# Side-chain swaps in an antibody against a bacterial cold-shock domain

The antibody Fv studied here covers a surface of strands and loops on a bacterial cold-shock domain (CSD) protein. The strands present a tryptophan and two tyrosines, while the loops are rich in acidic residues, with a few basic ones among them.

Target sequence: MEMREIGIVKWYDSCGGSGYIARKKGEDVYVHQSAVRSGTVGCYLREGVAVEFTLIEDSEGSRAHDVVLIR

Starting antibody: VH: QVQLVQSGAEVKKPGSSVKVSCKASGGSFSHHTIHWVRQAPGQGLEWMGGILPISGIADYNQRFKGRVTITADESTSTAYMELSSLRSEDTAVYYCARRGGKFGTSWYFPYWGQGTLVTVSS VL: DIVMTQTPLSLSVTPGQPASISCRSSQSLVSSGGKNKLHWYLQKPGQSPQLLIYFASKRASGVPDRFSGSGSGTDFTLKISRVEAEDVGVYYCMQGLKLPLTFGQGTKLEIK

Backbone model:
Amino acid sequence: MEMREIGIVKWYDSCGGSGYIARKKGEDVYVHQSAVRSGTVGCYLREGVAVEFTLIEDSEGSRAHDVVLIR
Amino acid sequence: QVQLVQSGAEVKKPGSSVKVSCKASGGSFSHHTIHWVRQAPGQGLEWMGGILPISGIADYNQRFKGRVTITADESTSTAYMELSSLRSEDTAVYYCARRGGKFGTSWYFPYWGQGTLVTVSS
Amino acid sequence: DIVMTQTPLSLSVTPGQPASISCRSSQSLVSSGGKNKLHWYLQKPGQSPQLLIYFASKRASGVPDRFSGSGSGTDFTLKISRVEAEDVGVYYCMQGLKLPLTFGQGTKLEIK
Repeated sequence: MEMREIGIVKWYDSCGGSGYIARKKGEDVYVHQSAVRSGTVGCYLREGVAVEFTLIEDSEGSRAHDVVLIR
Repeated sequence: QVQLVQSGAEVKKPGSSVKVSCKASGGSFSHHTIHWVRQAPGQGLEWMGGILPISGIADYNQRFKGRVTITADESTSTAYMELSSLRSEDTAVYYCARRGGKFGTSWYFPYWGQGTLVTVSS
Repeated sequence: DIVMTQTPLSLSVTPGQPASISCRSSQSLVSSGGKNKLHWYLQKPGQSPQLLIYFASKRASGVPDRFSGSGSGTDFTLKISRVEAEDVGVYYCMQGLKLPLTFGQGTKLEIK
């Protein structure tokens, strides 16, 4: 089941195109640049930006899909 | 296969510091958090903190904040835990452990170091 | 902090008989993604802890199927269907939902 959550990009590697999103509760969530929703203007991840995303959580860990920057 | 090899046993005086190393091999280092768990003689397990090596960002148990510093060196695939202002109550075996899973900072530990005994005595 | 309470703290079992260990948390261990963040470890005498069960019910690699985990929310159980001599040690539950990570007090399993 897909869950939409809000978090802050804690760290991001622009060369590798991946990083981690911090949440109020729970483990940090992995994010890859390919998960960012296409068509969002100015949409690239960097440390400190607020995002909304679908949480995918299983035995392999937590990762973000359909990531949208929040202004 | 992931292996974690820790530095050797140490005997310390109260008020001093100790730095324990944990060298990882057999897997990716940078994206897998390394955690430190201690066990006083005859007692249970206590989580001290953990670090995500690629970011250099560490999280600490508030009970140790101000006395524990956790760092990582990607070039040597080695994590470090330094505990300062040592007391006799800090006598314990210190373990490093690496998270499981592929993504995120999953907080369960399939991989453990062999442990490092730190004895604090006057 | 989430308090983890194990019962019993000590268990003496005849070889071949079942054993059951309970772990209760002070808060629900269900993540926003619906996973129970409760893990079990065995520490055999003189050894490092080893992972037995993760996410309440999944067996770690190499763990015999006589070990099983169950439960959800705040109440969890580790069962050993037929205790063997190599199962001697201290069993710990750990919550992996919220920092600081916390362990139960441990359950010492002995052979009588």

Antibody residues are marked HC (heavy chain) or LC (light chain), and numbering is sequential along each chain. Initially, CDR-H1 and CDR-H2 meet target K10, W11 and Y20, CDR-H3 reaches the loops around target D28 and E60, and CDR-L1 gathers around target E57. Nothing here is measured: the structures are predicted, and each effect comes from comparing computed interfaces. Each variant is built on the baseline, the best design so far.

## 1. LC L97Y

LC L97Y ranks about level with the baseline and is not kept. In CDR-L3, leucine only grazes target G26, and tyrosine only grazes target K25 and G26. A new contact between LC K35 and target D58 brings no evident advantage.

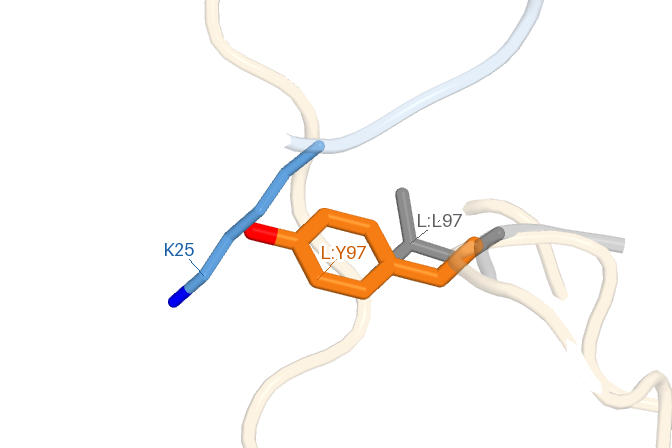
LC L97Y beside target K25, with the old side chain gray, the new one orange and the target blue. Throughout, dashed lines are the polar contacts of just the one model drawn; some don't hold up in repeat predictions, and the text doesn't count them.

## 2. HC H31T

The calculation disfavors HC H31T. This CDR-H1 histidine hydrogen-bonds to target Y20. Threonine may be too short to do so, but the variant has no reliable pose in which to check.

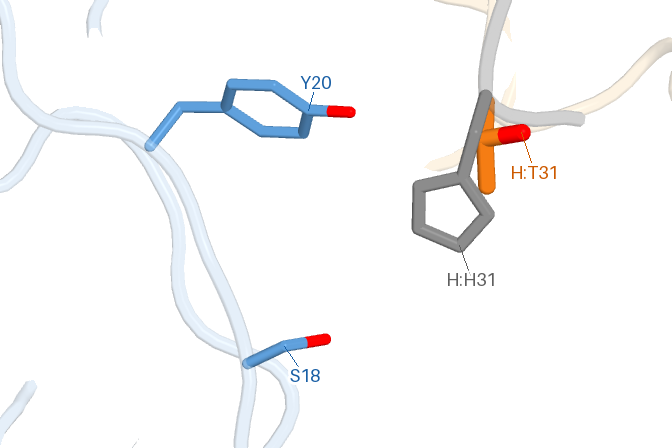
HC H31T with target S18 and Y20.

## 3. HC K102V and HC S106H

Together, HC K102V and HC S106H rank worse. In the baseline CDR-H3, HC K102 lies against target E60 and shares a backbone hydrogen bond with it, while HC S106 brushes target E27 and G61. The variant cannot be placed with confidence, and neither swap can be blamed alone.

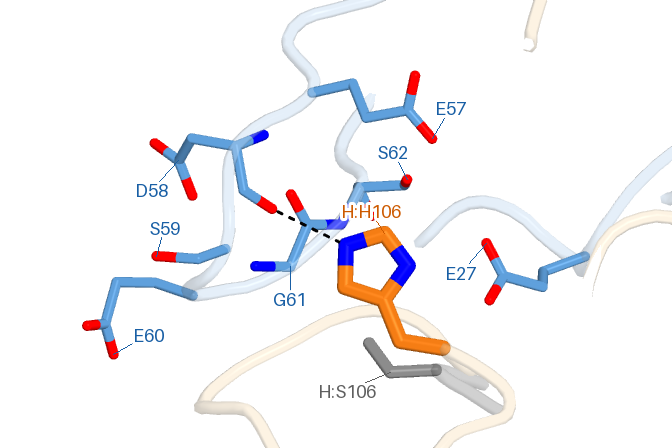
HC S106H with target E27 and E57 through S62.

## 4. HC S55D

The predicted effect of HC S55D is strongly negative. The CDR-H2 serine rests against target W11. Although the new pose is uncertain, a plausible cost is stripping water from a carboxylate next to that aromatic ring.

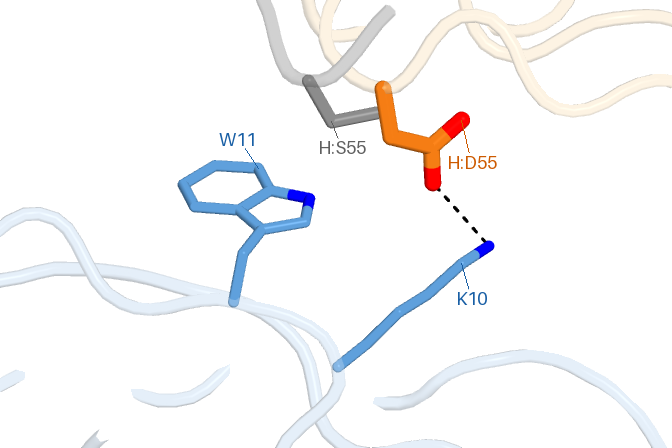
HC S55D with target K10 and W11.

## 5. LC K35L

LC K35L ranks better and becomes the baseline. The CDR-L1 lysine packs against target E57 without forming a salt bridge, whereas leucine contacts both target E57 and D58. Packing therefore seems more useful than charge here, despite the acidic neighbors.

Elsewhere, HC H31 gains contact with target W11 and the HC W107 backbone hydrogen-bonds to target E27, while HC G104 loses its backbone bond to target S62.

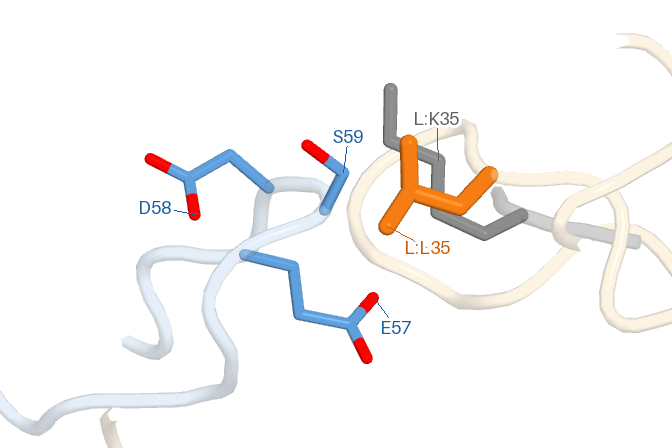
LC K35L with target E57, D58 and S59.

## 6. HC I54T and HC F103D

Combining HC I54T with HC F103D is predicted to destabilize the complex greatly. HC I54 in CDR-H2 normally contacts target W11. HC F103 in CDR-H3 lies against target Y30, E60 and G61, with a backbone bond to E60. No dependable pose emerges. Both swaps remove hydrophobic surface, and aspartate may also repel target E60, but their effects cannot be separated.

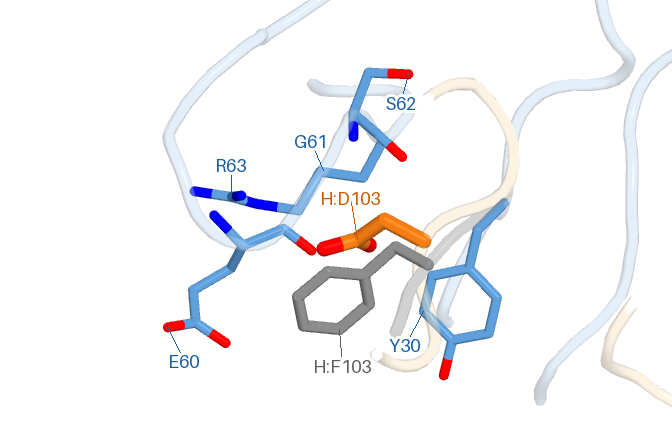
HC F103D with target Y30 and E60 through R63.

## 7. HC Y108M

HC Y108M is computed to be unfavorable. The CDR-H3 tyrosine only skims target S59 in this baseline, and methionine makes no persistent contact. So small a change explains little, although the tyrosine does hydrogen-bond to the target S59 backbone in the starting model.

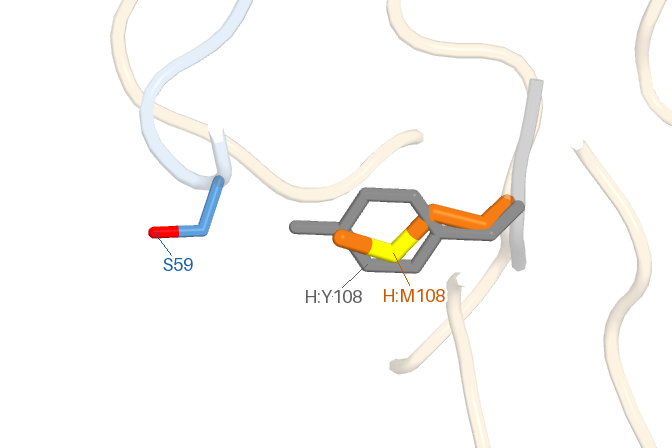
HC Y108M with target S59.

## 8. HC T105G

HC T105G ranks worse. Glycine preserves the backbone-to-backbone bond between CDR-H3 and target D28, but loses threonine's packing and its side-chain hydrogen bond to that residue's backbone. The added flexibility may also be costly.

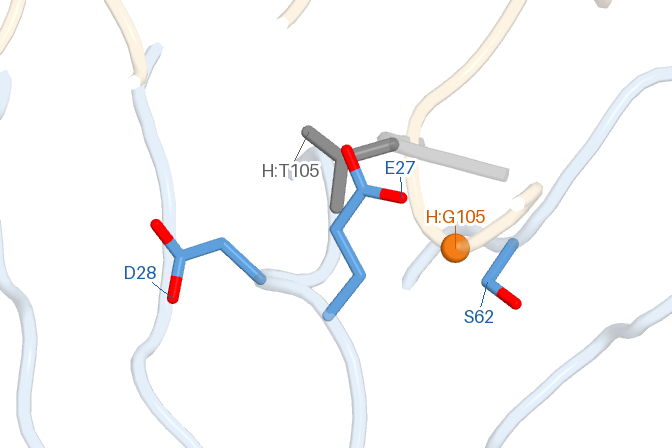
HC T105G with target E27, D28 and S62, the old binder overlaid on the new pose.

## 9. LC K98D

The calculation strongly favors LC K98D, which joins LC K35L in the baseline. Lysine at this CDR-L3 position has no stable target partner. Aspartate packs against target K25 and forms a salt bridge with it, so the charge reversal probably turns a repulsion into an attraction.

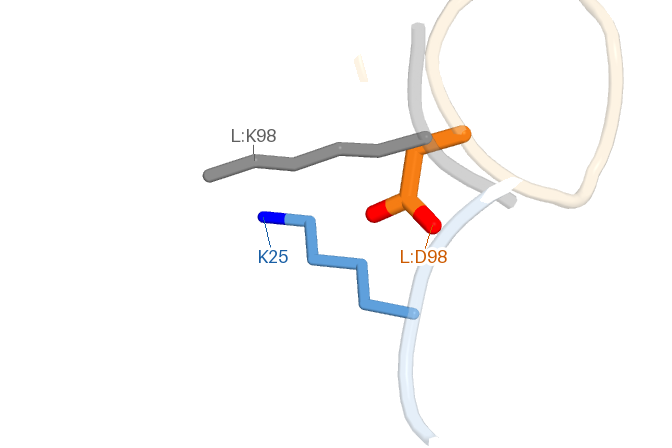
LC K98D with target K25.

## 10. HC I54V

The predicted effect of HC I54V is neutral, so isoleucine stays. Valine retains the packing against target W11 and adds a hydrogen bond to it through the backbone. A slightly smaller branched hydrophobe apparently serves as well.

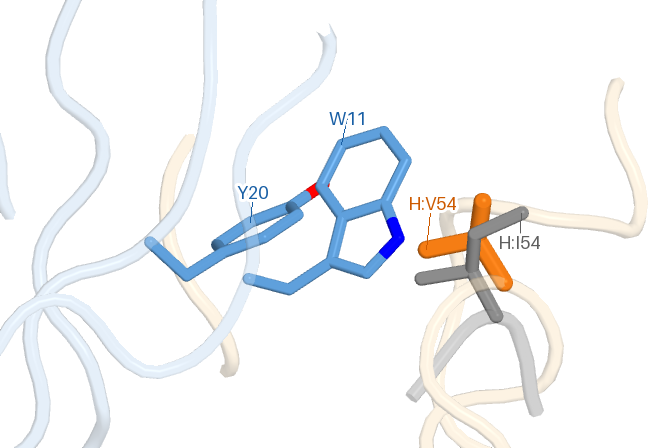
HC I54V with target W11 and Y20.

## 11. HC F103N

HC F103N is predicted to destabilize the complex. Asparagine keeps the backbone bond to target E60 but gives up the ring's packing against target Y30, E60, G61 and R63. HC T105 also loses its backbone-to-backbone bond with target D28, suggesting that the ring helps seat the loop.

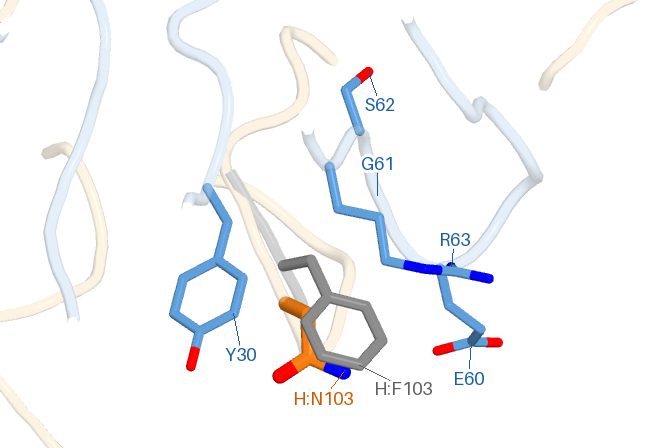
HC F103N with target Y30 and E60 through R63.

## 12. LC G33D

LC G33D ranks far worse. The backbone of this CDR-L1 glycine hydrogen-bonds to target E57. Aspartate packs against that glutamate and bonds to its backbone, but brings two negative charges close together, the likely penalty.

The salt bridge from LC D98 to target K25 also disappears, as does the packing of HC H31 against target W11 and HC T105 against target Y20. Gaining a salt bridge from HC D59 to target K10 and a hydrogen bond from HC Y108 to target S59 does not compensate.

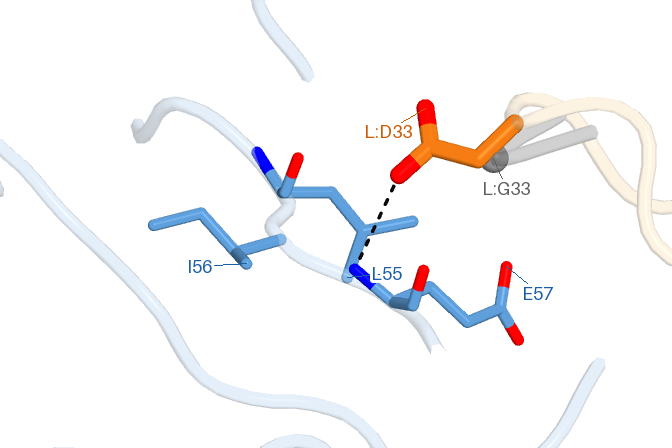
LC G33D with target L55, I56 and E57.

## 13. HC G104N

HC G104N has a negative predicted effect. This CDR-H3 glycine lightly touches target Y20, D28, Y30 and S62, of which asparagine grazes only Y20. Neighboring HC T105 trades its hydrogen bonds to target D28 for contacts with target V29, Y30 and S62, as though the added bulk displaces the loop.

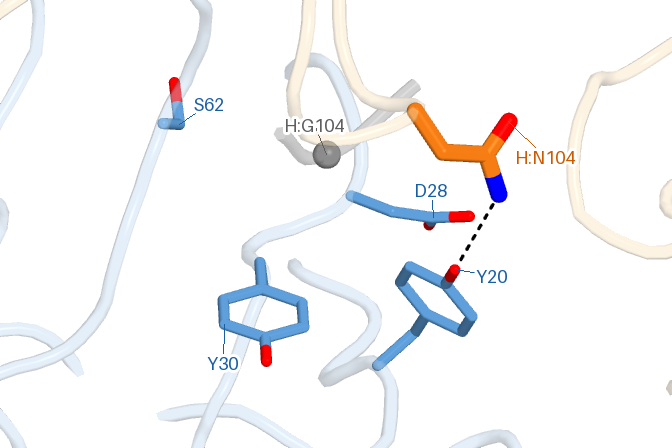
HC G104N with target Y20, D28, Y30 and S62.

## 14. HC S55R and HC G104K

The pair HC S55R and HC G104K is computed to be highly unfavorable. Long cationic side chains replace the serine against target W11 and the glycine near target Y20 and D28. Crowding at either site is plausible, but the predicted pose is too uncertain to show it.

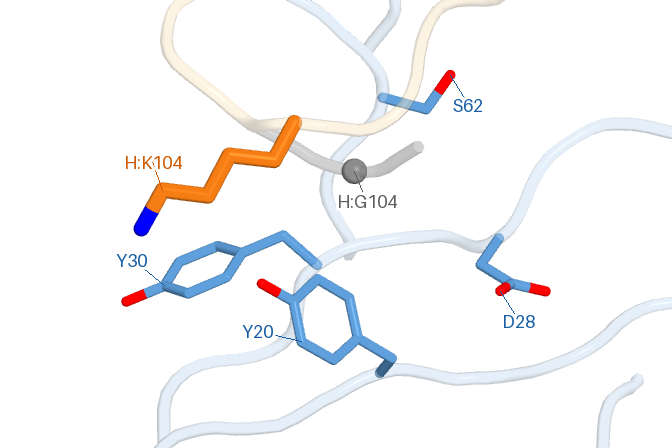
HC G104K overlaid on the baseline pose, with target Y20, D28, Y30 and S62.

## 15. HC H31L

HC H31L is strongly disfavored by the calculation. Leucine packs against target W11 as histidine does, but the hydrogen bond to target Y20 now comes from the backbone instead of the side chain. Taken with HC H31T, this suggests that histidine's shape and polarity both matter, though the contacts hardly explain so large a loss.

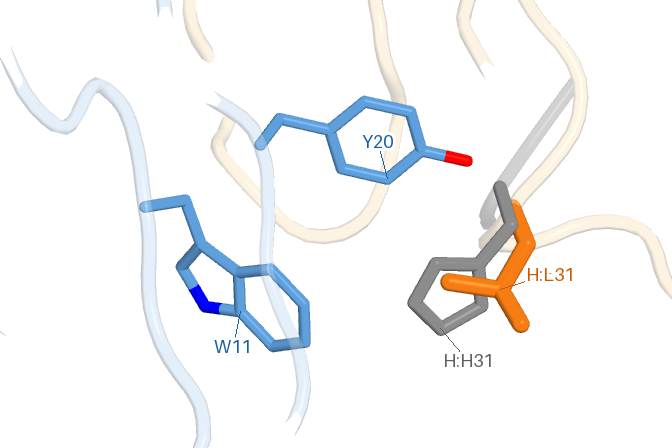
HC H31L with target W11 and Y20.

## 16. HC R99P and HC W107R

Together, HC R99P and HC W107R rank better, and both CDR-H3 swaps are kept. Neither residue at HC position 99 contacts the target consistently. At HC position 107, tryptophan lies against target G26 and E27, and arginine against E27 alone.

The HC K102 backbone gains a hydrogen bond to target E60, and HC Y108 gains one to the target S59 backbone. Meanwhile, HC H31 loses its packing against target W11, and HC T105 its backbone-to-backbone bond with target D28. Arginine may suit the acidic surroundings even without a salt bridge, and proline may restrain the loop, but neither is tested alone.

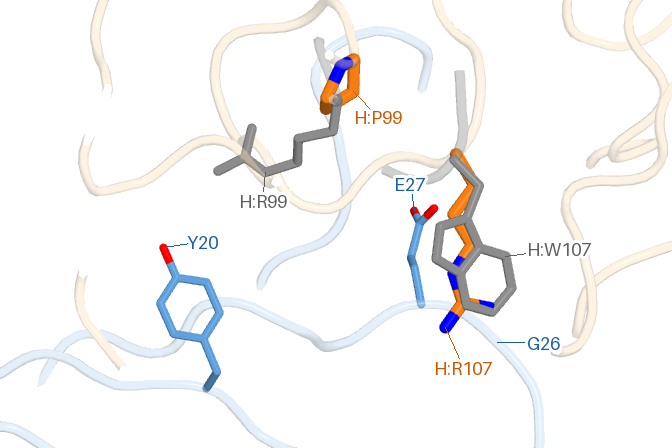
HC W107R and HC R99P with target Y20, G26 and E27.

## What the target asks of a binder

The best design carries LC K35L, LC K98D, HC R99P and HC W107R. It ranks far better than the start, and its interface is predicted with confidence.

Final antibody: VH: QVQLVQSGAEVKKPGSSVKVSCKASGGSFSHHTIHWVRQAPGQGLEWMGGILPISGIADYNQRFKGRVTITADESTSTAYMELSSLRSEDTAVYYCARPGGKFGTSRYFPYWGQGTLVTVSS VL: DIVMTQTPLSLSVTPGQPASISCRSSQSLVSSGGLNKLHWYLQKPGQSPQLLIYFASKRASGVPDRFSGSGSGTDFTLKISRVEAEDVGVYYCMQGLDLPLTFGQGTKLEIK

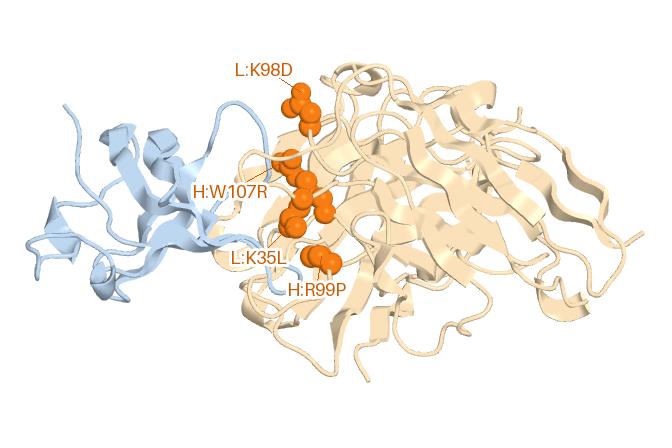
The final complex, with the target pale blue, the antibody pale orange and the changed side chains as orange spheres.

Over the target's aromatic strands, the predictions favor histidine at HC 31 for target Y20, isoleucine or valine at HC 54 and a small serine at HC 55 for target W11, and phenylalanine at HC 103 for target Y30 and the adjacent loop. In CDR-H3, they also prefer glycine at HC 104, threonine at HC 105 to bond with target D28, and tyrosine at HC 108 near target S59. Proline at HC 99 and arginine at HC 107 are supported only as a pair.

The favored charge depends on the immediate partner. An acid suits LC 98 beside target K25, although the final model shows packing there without the earlier salt bridge. Leucine outranks lysine at LC 35, even against target E57 and D58. Modelled salt bridges from LC K37 to target E27 and E57, and from HC D59 to target K10, also support the interface, but no swap tests them.

The calculations argue against an acid at LC 33 or HC 55, added bulk at HC 104, and small polar replacements for the ring at HC 103.